Q: The target is molybdopterin-guanine dinucleotide biosynthesis protein B from Loigolactobacillus: MVAPLQVVGFKKSGKTTTINDFLAVLKRQHQPVCVLKHDAHNAQMDQAGTDTARFTAAGAQTVLLATDQATMVQQQITQPPTAAQLIAAYAQPEQFCLLEGFKAAAYPKLVLVRPGERPTDFKQLSHITAYASLHTPEFSACLDFSTSAQRQAWFTTYLQKEGF

The starting design is an 83-residue minibinder: SNFLALEVLTDEAREEVRRIIRRGMRRYSGERRRILREILELVDEATIYRINPNRLAVPVNFRGGLYILGLFADGRFQLVRDD

Co-folded model of the target and the binder:
């Protein structure tokens, strides 16, 4: 069983850019993937002014949007689920799981650092596998992720080590 | 609770989980089969959640850690750490 990989870091550290590069690797390998994102800033789940947003505002606990190609589900919750609960409910067994955030979870983590940040800024995090910068690395353990090729090469090696 | 699922606490649900785990033990070998064999011994005390007709989730204390076993009716599974 291969554990999820978390990509963590402060705002504008390059989490989404990095995850998109990792998705490109998984696509070339024909590896199914589940992506989970935790947003601590109360992201808007639905576009304002749509019928589905109005249904939520009117008190619907669950709203579904179905098209010929996809289904989207929005559920109001009283307690946030853990990453494990979300994976168990929504991921398929063959999918590799990528997590943007969920920093309290105890999966292997790639920490993306911003200029001036150091490992001591992340000492509360568990299971750190690597530090990387999409800018210039500022300490010896920090990987250079300034290019898409570097991010993709690292992840290809990571997947091979994990038995993919 | 917020497992996004219906908690099921009947003897029938426990027998269904056991049947699926045994199906998975026939499907898998090696470490995956050993995991299922070990978890089979934990089912008597486990809380069971039904995600949908073909999918169950079983939180377990397994090898000293908190996990959620995701079970599919055909015996496929995933085991996800939840601590």
């Amino acid at each position: 069983m291969v554990a999820p990989l978390q990509v963590v870091g402060f705002k504008k550290s390059g989490k989404t850019t990095t995850i998109n590069d990792f998705l490109a690797v998984l696509k070339r390998q024909h590896q199914p993937v589940c992506v989970l994102k935790h947003d601590a800033h109360n992201a808007q789940m639905d576009q304002a002014g749509t019928d589905t947003a109005r249904f939520t505002a009117a008190g619907a606990q669950t709203v579904l949007l179905a098209t010929d190609q996809a289904t989207m589900v929005q559920q109001q919750i009283t307690q946030p689920p853990t990453a494990a609960q979300l994976i168990a409910a929504y991921a398929q067994p063959e999918q590799f799981c990528l997590l943007e955030g969920f920093k309290a979870a105890a999966y292997p983590k790639l920490v993306l650092v911003r200029p001036g940040e150091r490992p001591t800024d992340f000492k509360q995090l568990s299971h750190i596998t690597a530090y990387a910068s999409l800018h210039t690395p500022e300490f010896s353990a920090c990987l250079d992720f300034s290019t898409s090729a570097q991010r993709q090469a690292w992840f290809t090696t990571y997947l091979q080590k994990e038995g993919f | 609770s917020n497992f996004l699922a219906l908690e099921v606490l009947t003897d029938e649900a426990r027998e269904e989980v056991r049947r699926i785990i045994r199906r998975g033990m026939r499907r898998y070998s090696g470490e995956r089969r050993r995991i299922l064999r070990e978890i089979l011994e934990l089912v008597d005390e486990a809380t069971i959640y039904r995600i949908n007709p073909n999918r169950l989730a079983v939180p377990v204390n397994f090898r000293g850690g908190l996990y959620i076993l995701g079970l599919f009716a055909d015996g496929r599974f995933q085991l996800v750490r939840d601590d």

How does it sit?

A: Its strands lie against the target's helix from Ala84 to Tyr90 and nearby loops. Binder Ile51, Ile68 and Val80 cover that alanine-rich helix, while Arg55 hydrogen-bonds to the backbone at its end. All structures and binding effects here are computed, not measured.

Q: What comes of giving the binder methionine in place of Asn2, aspartate in place of Phe3, glycine in place of Phe72 and threonine in place of Asp82?

A: Predicted affinity falls sharply, and no reliable pose emerges. Binder Phe3 rests against target Gln85, and binder Phe72 against target Gln92 and Pro93, so losing both rings may strip away useful packing.

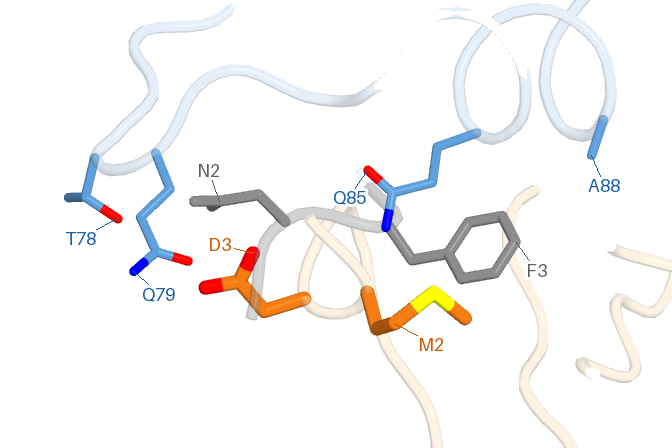
Aspartate in place of Phe3 and methionine in place of Asn2, overlaid on the earlier pose near target Gln79 and Gln85, with old side chains gray, new ones orange and target residues blue. Dashes in these pictures mark polar contacts in a single prediction; the text follows the consensus of the predictions, so the two can differ.

Q: What about tyrosine in place of Arg32, phenylalanine in place of Arg55 and tyrosine in place of Gln78?

A: This variant is predicted to bind much more weakly. Its placement is uncertain, but phenylalanine cannot reproduce Arg55's hydrogen bonds to the backbone of target Ile87, Ala88, Ala89 and Ala91.

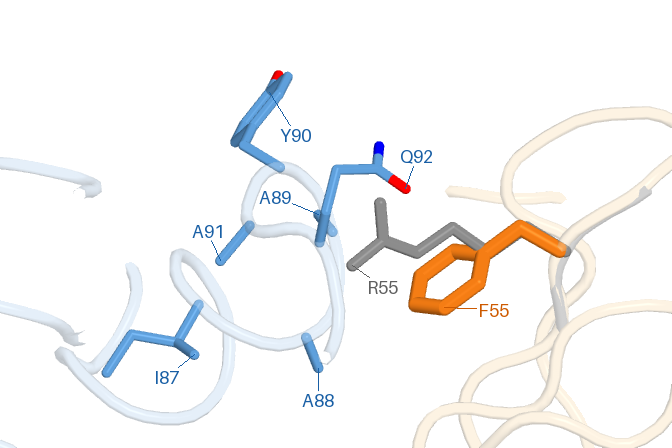
Phenylalanine in place of Arg55, overlaid on the earlier pose beside target Ile87 to Gln92.

Q: And tyrosine in place of Phe3, with valine in place of Arg55?

A: Predicted affinity falls, leaving the pose unsettled. Tyrosine keeps an aromatic ring, so the likelier cause is valine, which lacks arginine's reach and hydrogen-bonding tip.

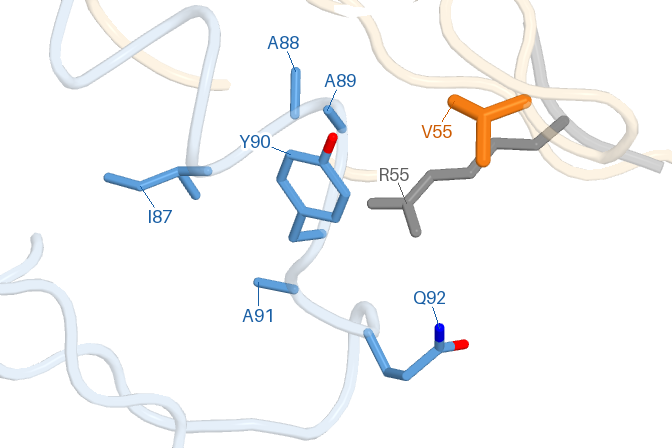
Valine in place of Arg55, beside target Ile87 to Gln92.

Q: How about glutamate in place of Arg55 and tyrosine in place of Phe77?

A: The pair is predicted to bind more weakly, with no dependable pose. A helix's carboxyl end generally favors positive charge, so glutamate probably suits it poorly. Tyrosine could also disturb binder Phe77's contact with target Met1.

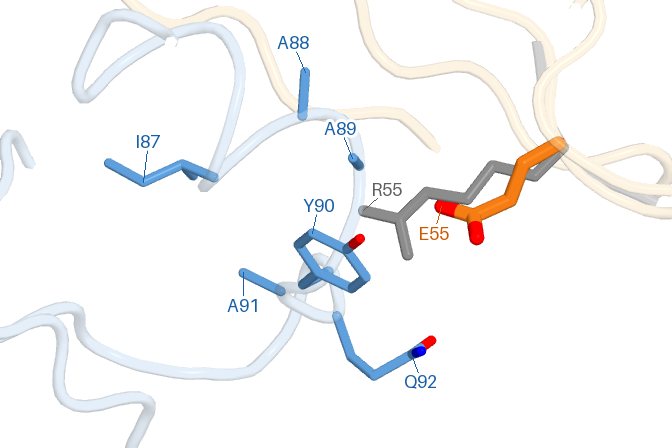
Glutamate in place of Arg55, overlaid on the earlier pose beside target Ile87 to Gln92.

Q: The next round has methionine in place of both Phe3 and Phe77, tryptophan in place of Phe72 and valine in place of Gln78. What happens?

A: Predicted affinity falls. The binder's original rings meet target Gln85, Met1, Gln92 and Pro93. Their replacements may fit less well despite being hydrophobic, though no trustworthy pose shows how.

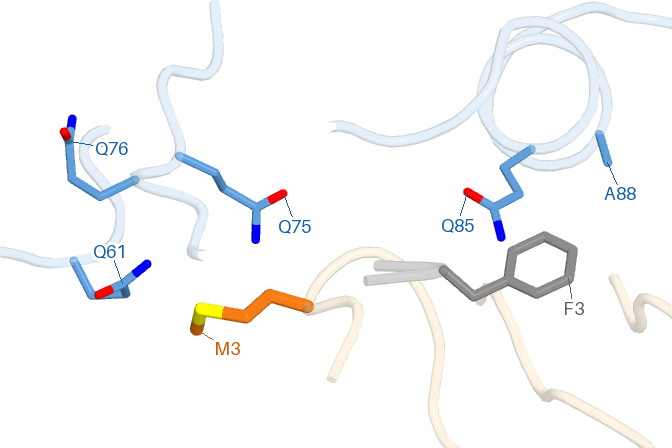
Methionine in place of Phe3, overlaid on the earlier pose near target Gln85 and Ala88.

Q: What of phenylalanine in place of Ile51, glutamine in place of Ile68 and proline in place of Arg81?

A: There is a large fall in predicted affinity, and the pose is unresolved. Phenylalanine may crowd target Ala89, glutamine brings polarity toward target Ala84 and Ala88, and proline could disrupt the backbone hydrogen bond to target Tyr107.

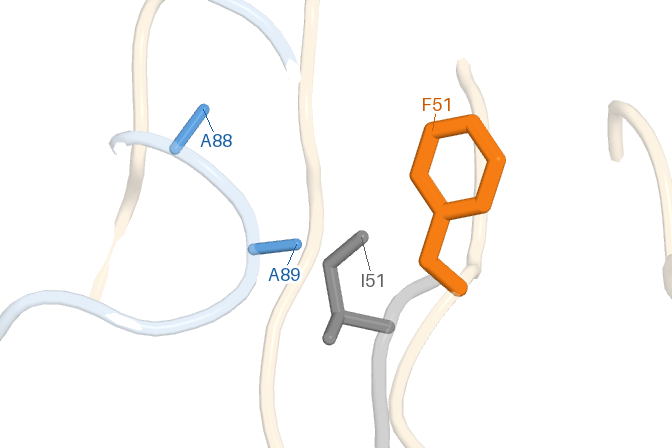
Phenylalanine in place of Ile51, overlaid on the earlier pose beside target Ala88 and Ala89.

Q: And valine in place of Leu4, with methionine in place of Phe77?

A: The design is predicted to bind more weakly. Binder Leu4 only grazes target Gln75, Ile77 and Tyr90, while binder Phe77 leans on target Met1. Either site could lose packing, but the variant cannot be placed reliably.

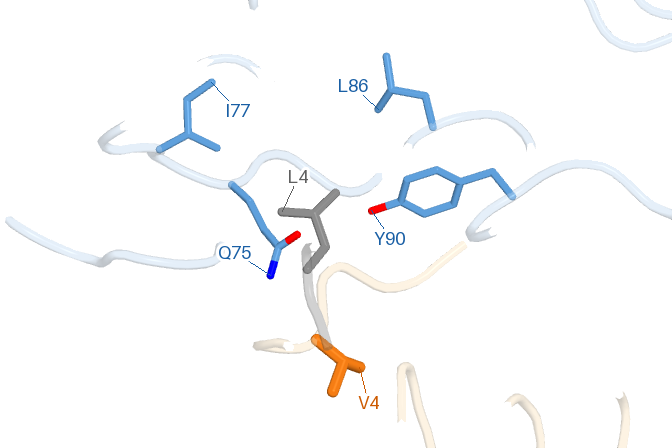
Valine in place of Leu4, overlaid on the earlier pose near target Gln75, Ile77 and Tyr90.

Q: What follows from histidine in place of Asn2, threonine in place of Ile68, glycine in place of Arg76 and isoleucine in place of Leu79?

A: Predicted affinity falls, without a clear pose. Glycine cannot keep binder Arg76's salt bridge to target Glu94, and threonine offers the target helix less hydrophobic surface. Either might contribute.

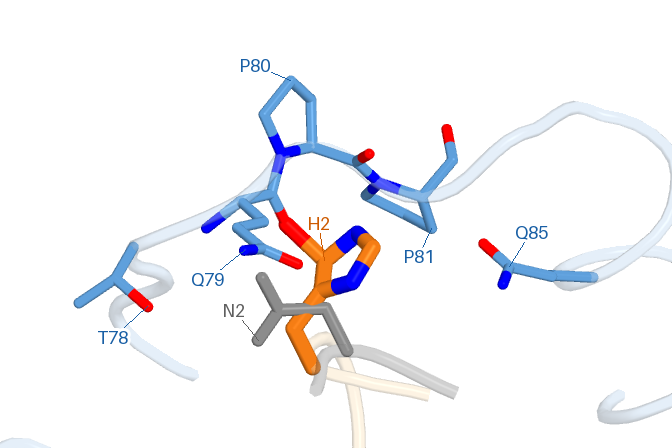
Histidine in place of Asn2, near target Gln79 and Gln85.

Q: How about lysine in place of Phe3 and tyrosine in place of Leu4?

A: Predicted affinity falls steeply. No convincing pose results, but both substitutions lie in the binder's opening loop, suggesting that its fit near target Gln85 is sensitive to charge or shape.

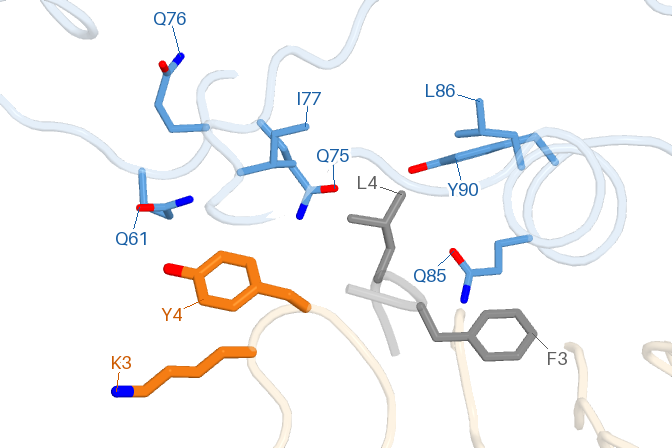
Lysine in place of Phe3 and tyrosine in place of Leu4, overlaid on the earlier pose near target Gln85 and Tyr90.

Q: And phenylalanine in place of Arg32, isoleucine in place of Arg55 and leucine in place of Val80?

A: This combination is predicted to bind far more weakly, its position in doubt. Arg55's hydrogen bonds are again a plausible loss, and leucine may fit awkwardly where valine meets target Ala84, Ile87 and Tyr107.

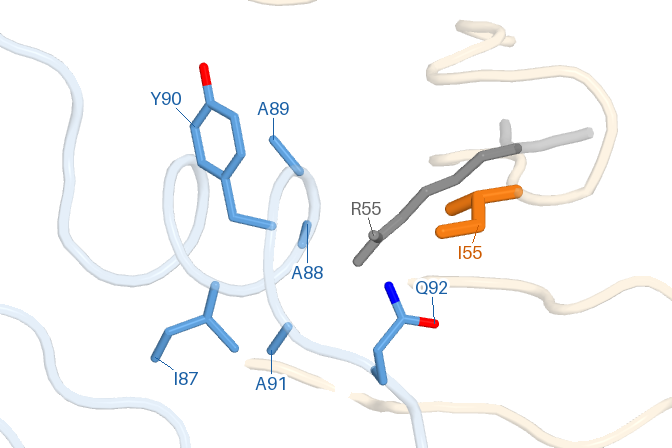
Isoleucine in place of Arg55, beside target Ile87 to Gln92.

Q: What about lysine in place of Arg32, leucine in place of Phe72 and aspartate in place of Gln78?

A: Predicted affinity falls a long way. Binder Phe72 and Gln78 both touch target Pro93. Leucine may cover it less well, and aspartate adds negative charge not far from target Glu94, though the new geometry is uncertain.

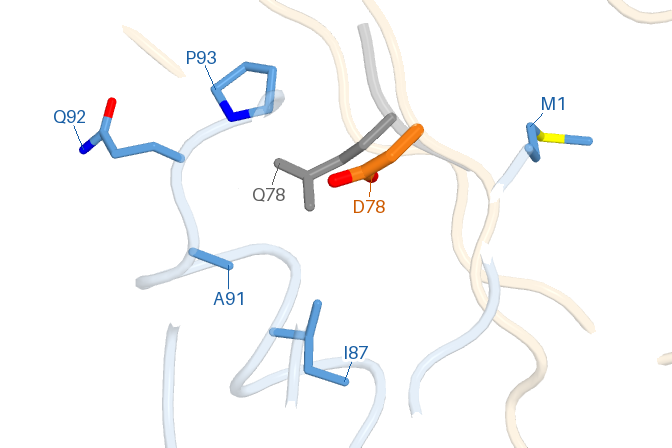
Aspartate in place of Gln78, near target Met1, Gln92 and Pro93.

Q: What do proline in place of Leu4 and valine in place of Ile51 do?

A: Predicted affinity is essentially unchanged. Proline settles against target Tyr90, and valine keeps isoleucine's contact with target Ala89. The starting sequence remains the best design so far.

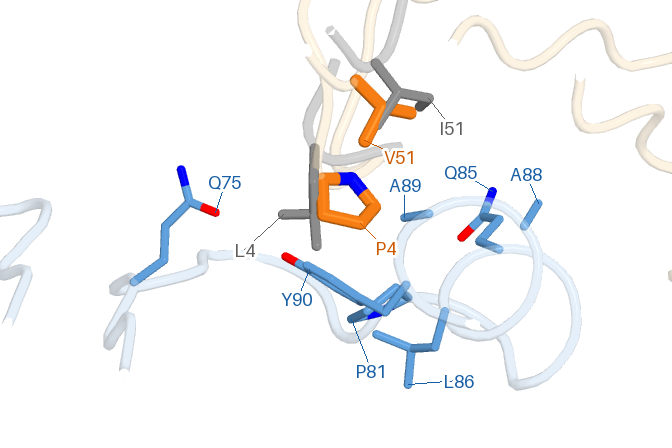
Proline in place of Leu4 and valine in place of Ile51, near target Ala89 and Tyr90.

Q: And valine in place of Ile51, alanine in place of Gly70 and serine in place of Gln78?

A: Predicted affinity rises sharply, making this the best design so far. Alanine reaches target Ala88 where glycine has no steady contact, plausibly filling a small gap. Valine still meets target Ala89, while serine trades glutamine's packing against target Pro93 for a light brush with target Met1, Gln92 and Pro93. Binder Arg55 loses its bond to target Ile87, and binder Val80 its contact with target Tyr107. The gain belongs to the substitutions as a group.

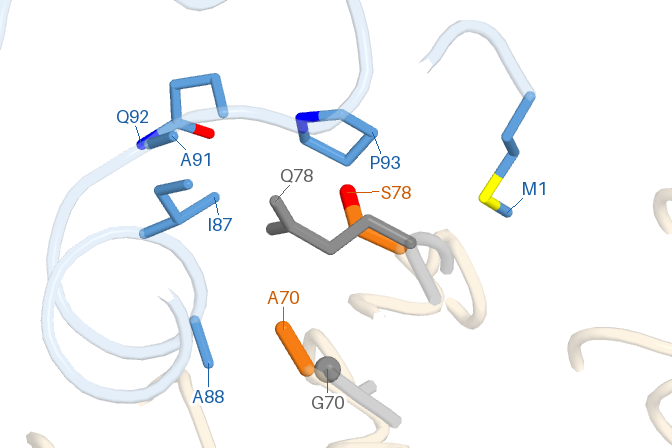
Serine in place of Gln78 and alanine in place of Gly70, near target Ala88 and Pro93.

Q: Building on that, what about alanine in place of Val8 and valine in place of Pro59?

A: The result is predicted to bind much more tightly, and both substitutions carry forward. Neither position touches the target steadily, before or after. Binder Asp82 gains packing against target Thr82, but contacts hardly explain so large a change. Valine may support the binder's strand better than proline.

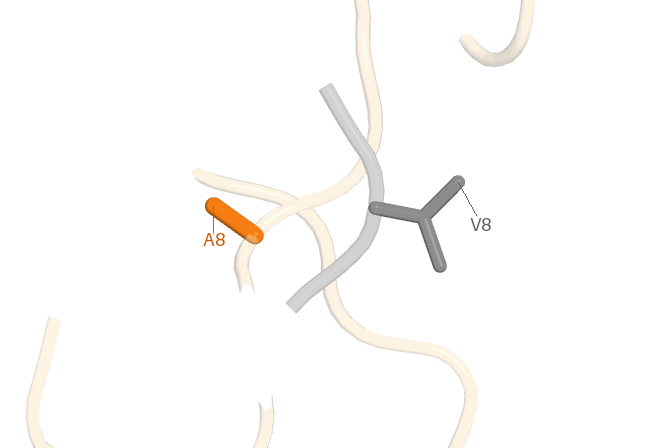
Alanine in place of Val8, with no target residue close enough to draw.

Q: What comes of tyrosine in place of Leu4, tryptophan in place of Phe77 and phenylalanine in place of Leu79?

A: Against the best design so far, predicted affinity falls heavily. Binder Leu4 by now rests on target Pro81, whereas tyrosine meets target Gln85. Tryptophan still contacts target Met1, and phenylalanine only skims it, as leucine does. The loop's altered fit or the added bulk may be responsible.

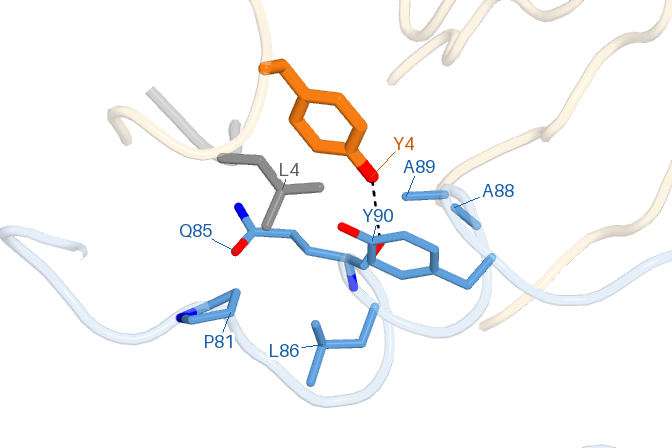
Tyrosine in place of Leu4, near target Pro81 and Gln85.

Q: And serine in place of Arg55, with histidine in place of Asp82?

A: That design is predicted to bind much more weakly and lacks a reliable pose. Serine is probably too short for arginine's bonds to target Ala88, Ala89 and Ala91, while histidine may upset aspartate's hydrogen bond to target Thr82.

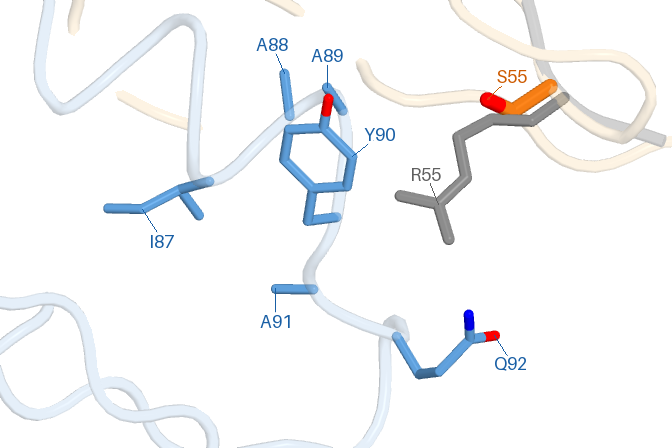
Serine in place of Arg55, beside target Ile87 to Gln92.

Q: How about glycine in place of Ala5, proline in place of Glu7, glutamate in place of Met25 and serine in place of Ala73?

A: Predicted affinity rises, and all four are kept. None of these positions has steady target contact in either form, but binder Phe3 now also reaches target Ala88. A reshaped opening loop is one possible explanation.

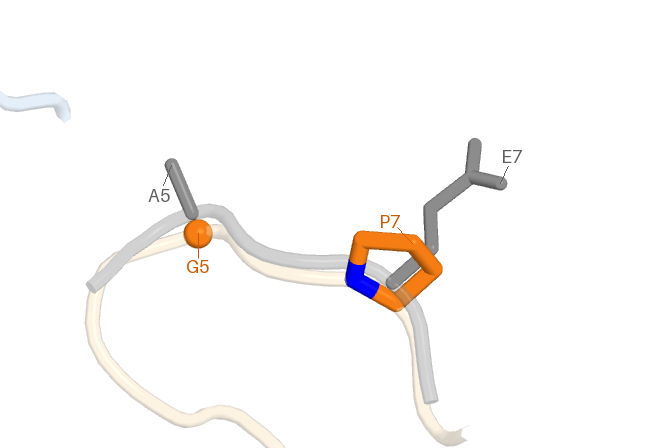
Glycine in place of Ala5 and proline in place of Glu7, with no target residue close enough to draw.

Q: What of methionine in place of Ile68, tryptophan in place of Ala70 and tyrosine in place of Phe72?

A: Predicted affinity falls greatly, with no settled pose. Binder Ile68 and Ala70 already lie against target Ala88, so tryptophan probably lacks room, although the other substitutions may contribute.

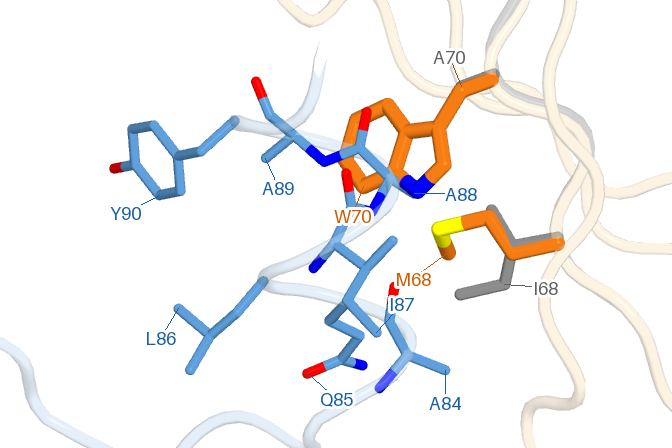
Tryptophan in place of Ala70 and methionine in place of Ile68, overlaid on the earlier pose along target Ala84 to Tyr90.

Q: Which design is best overall?

A: The one combining Val51, Ala70 and Ser78 with Ala8 and Val59, then Gly5, Pro7, Glu25 and Ser73. It is predicted to bind far more tightly than the start, with a confidently modelled interface: SNFLGLPALTDEAREEVRRIIRRGERRYSGERRRILREILELVDEATIYRVNPNRLAVVVNFRGGLYILALFSDGRFSLVRDD

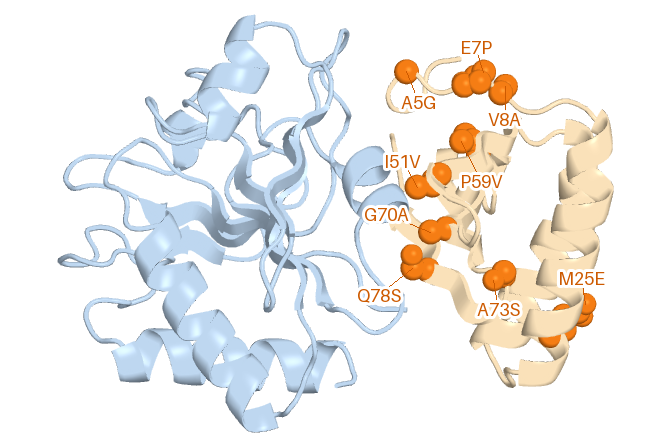
The whole final complex, with the target pale blue, the binder pale orange and side chains that differ from the start as orange spheres.

Q: So what does this target want from a binder?

A: The predictions favor compact hydrophobic side chains against the target helix, supplied by binder Val51, Ile68, Ala70 and Val80, with Arg55 donating hydrogen bonds at the helix end. Around them, binder Phe3 covers target Gln85, Ala88 and Ala89, binder Phe72 covers target Gln92 and Pro93, and binder Phe77 meets target Met1. Polar links join binder Asn2, Arg76 and Asp82 to target Gln79, Glu94 and Thr82 respectively, and binder Arg81 makes a backbone hydrogen bond to target Tyr107.

They disfavor replacing binder Arg55 or those phenylalanines, putting polar residues at binder position 68, and adding large rings at binder positions 4, 51 or 70. Substitutions outside the interface can also raise predicted affinity, perhaps by shaping the binder itself. Since every round combines substitutions, each single-position preference remains an inference.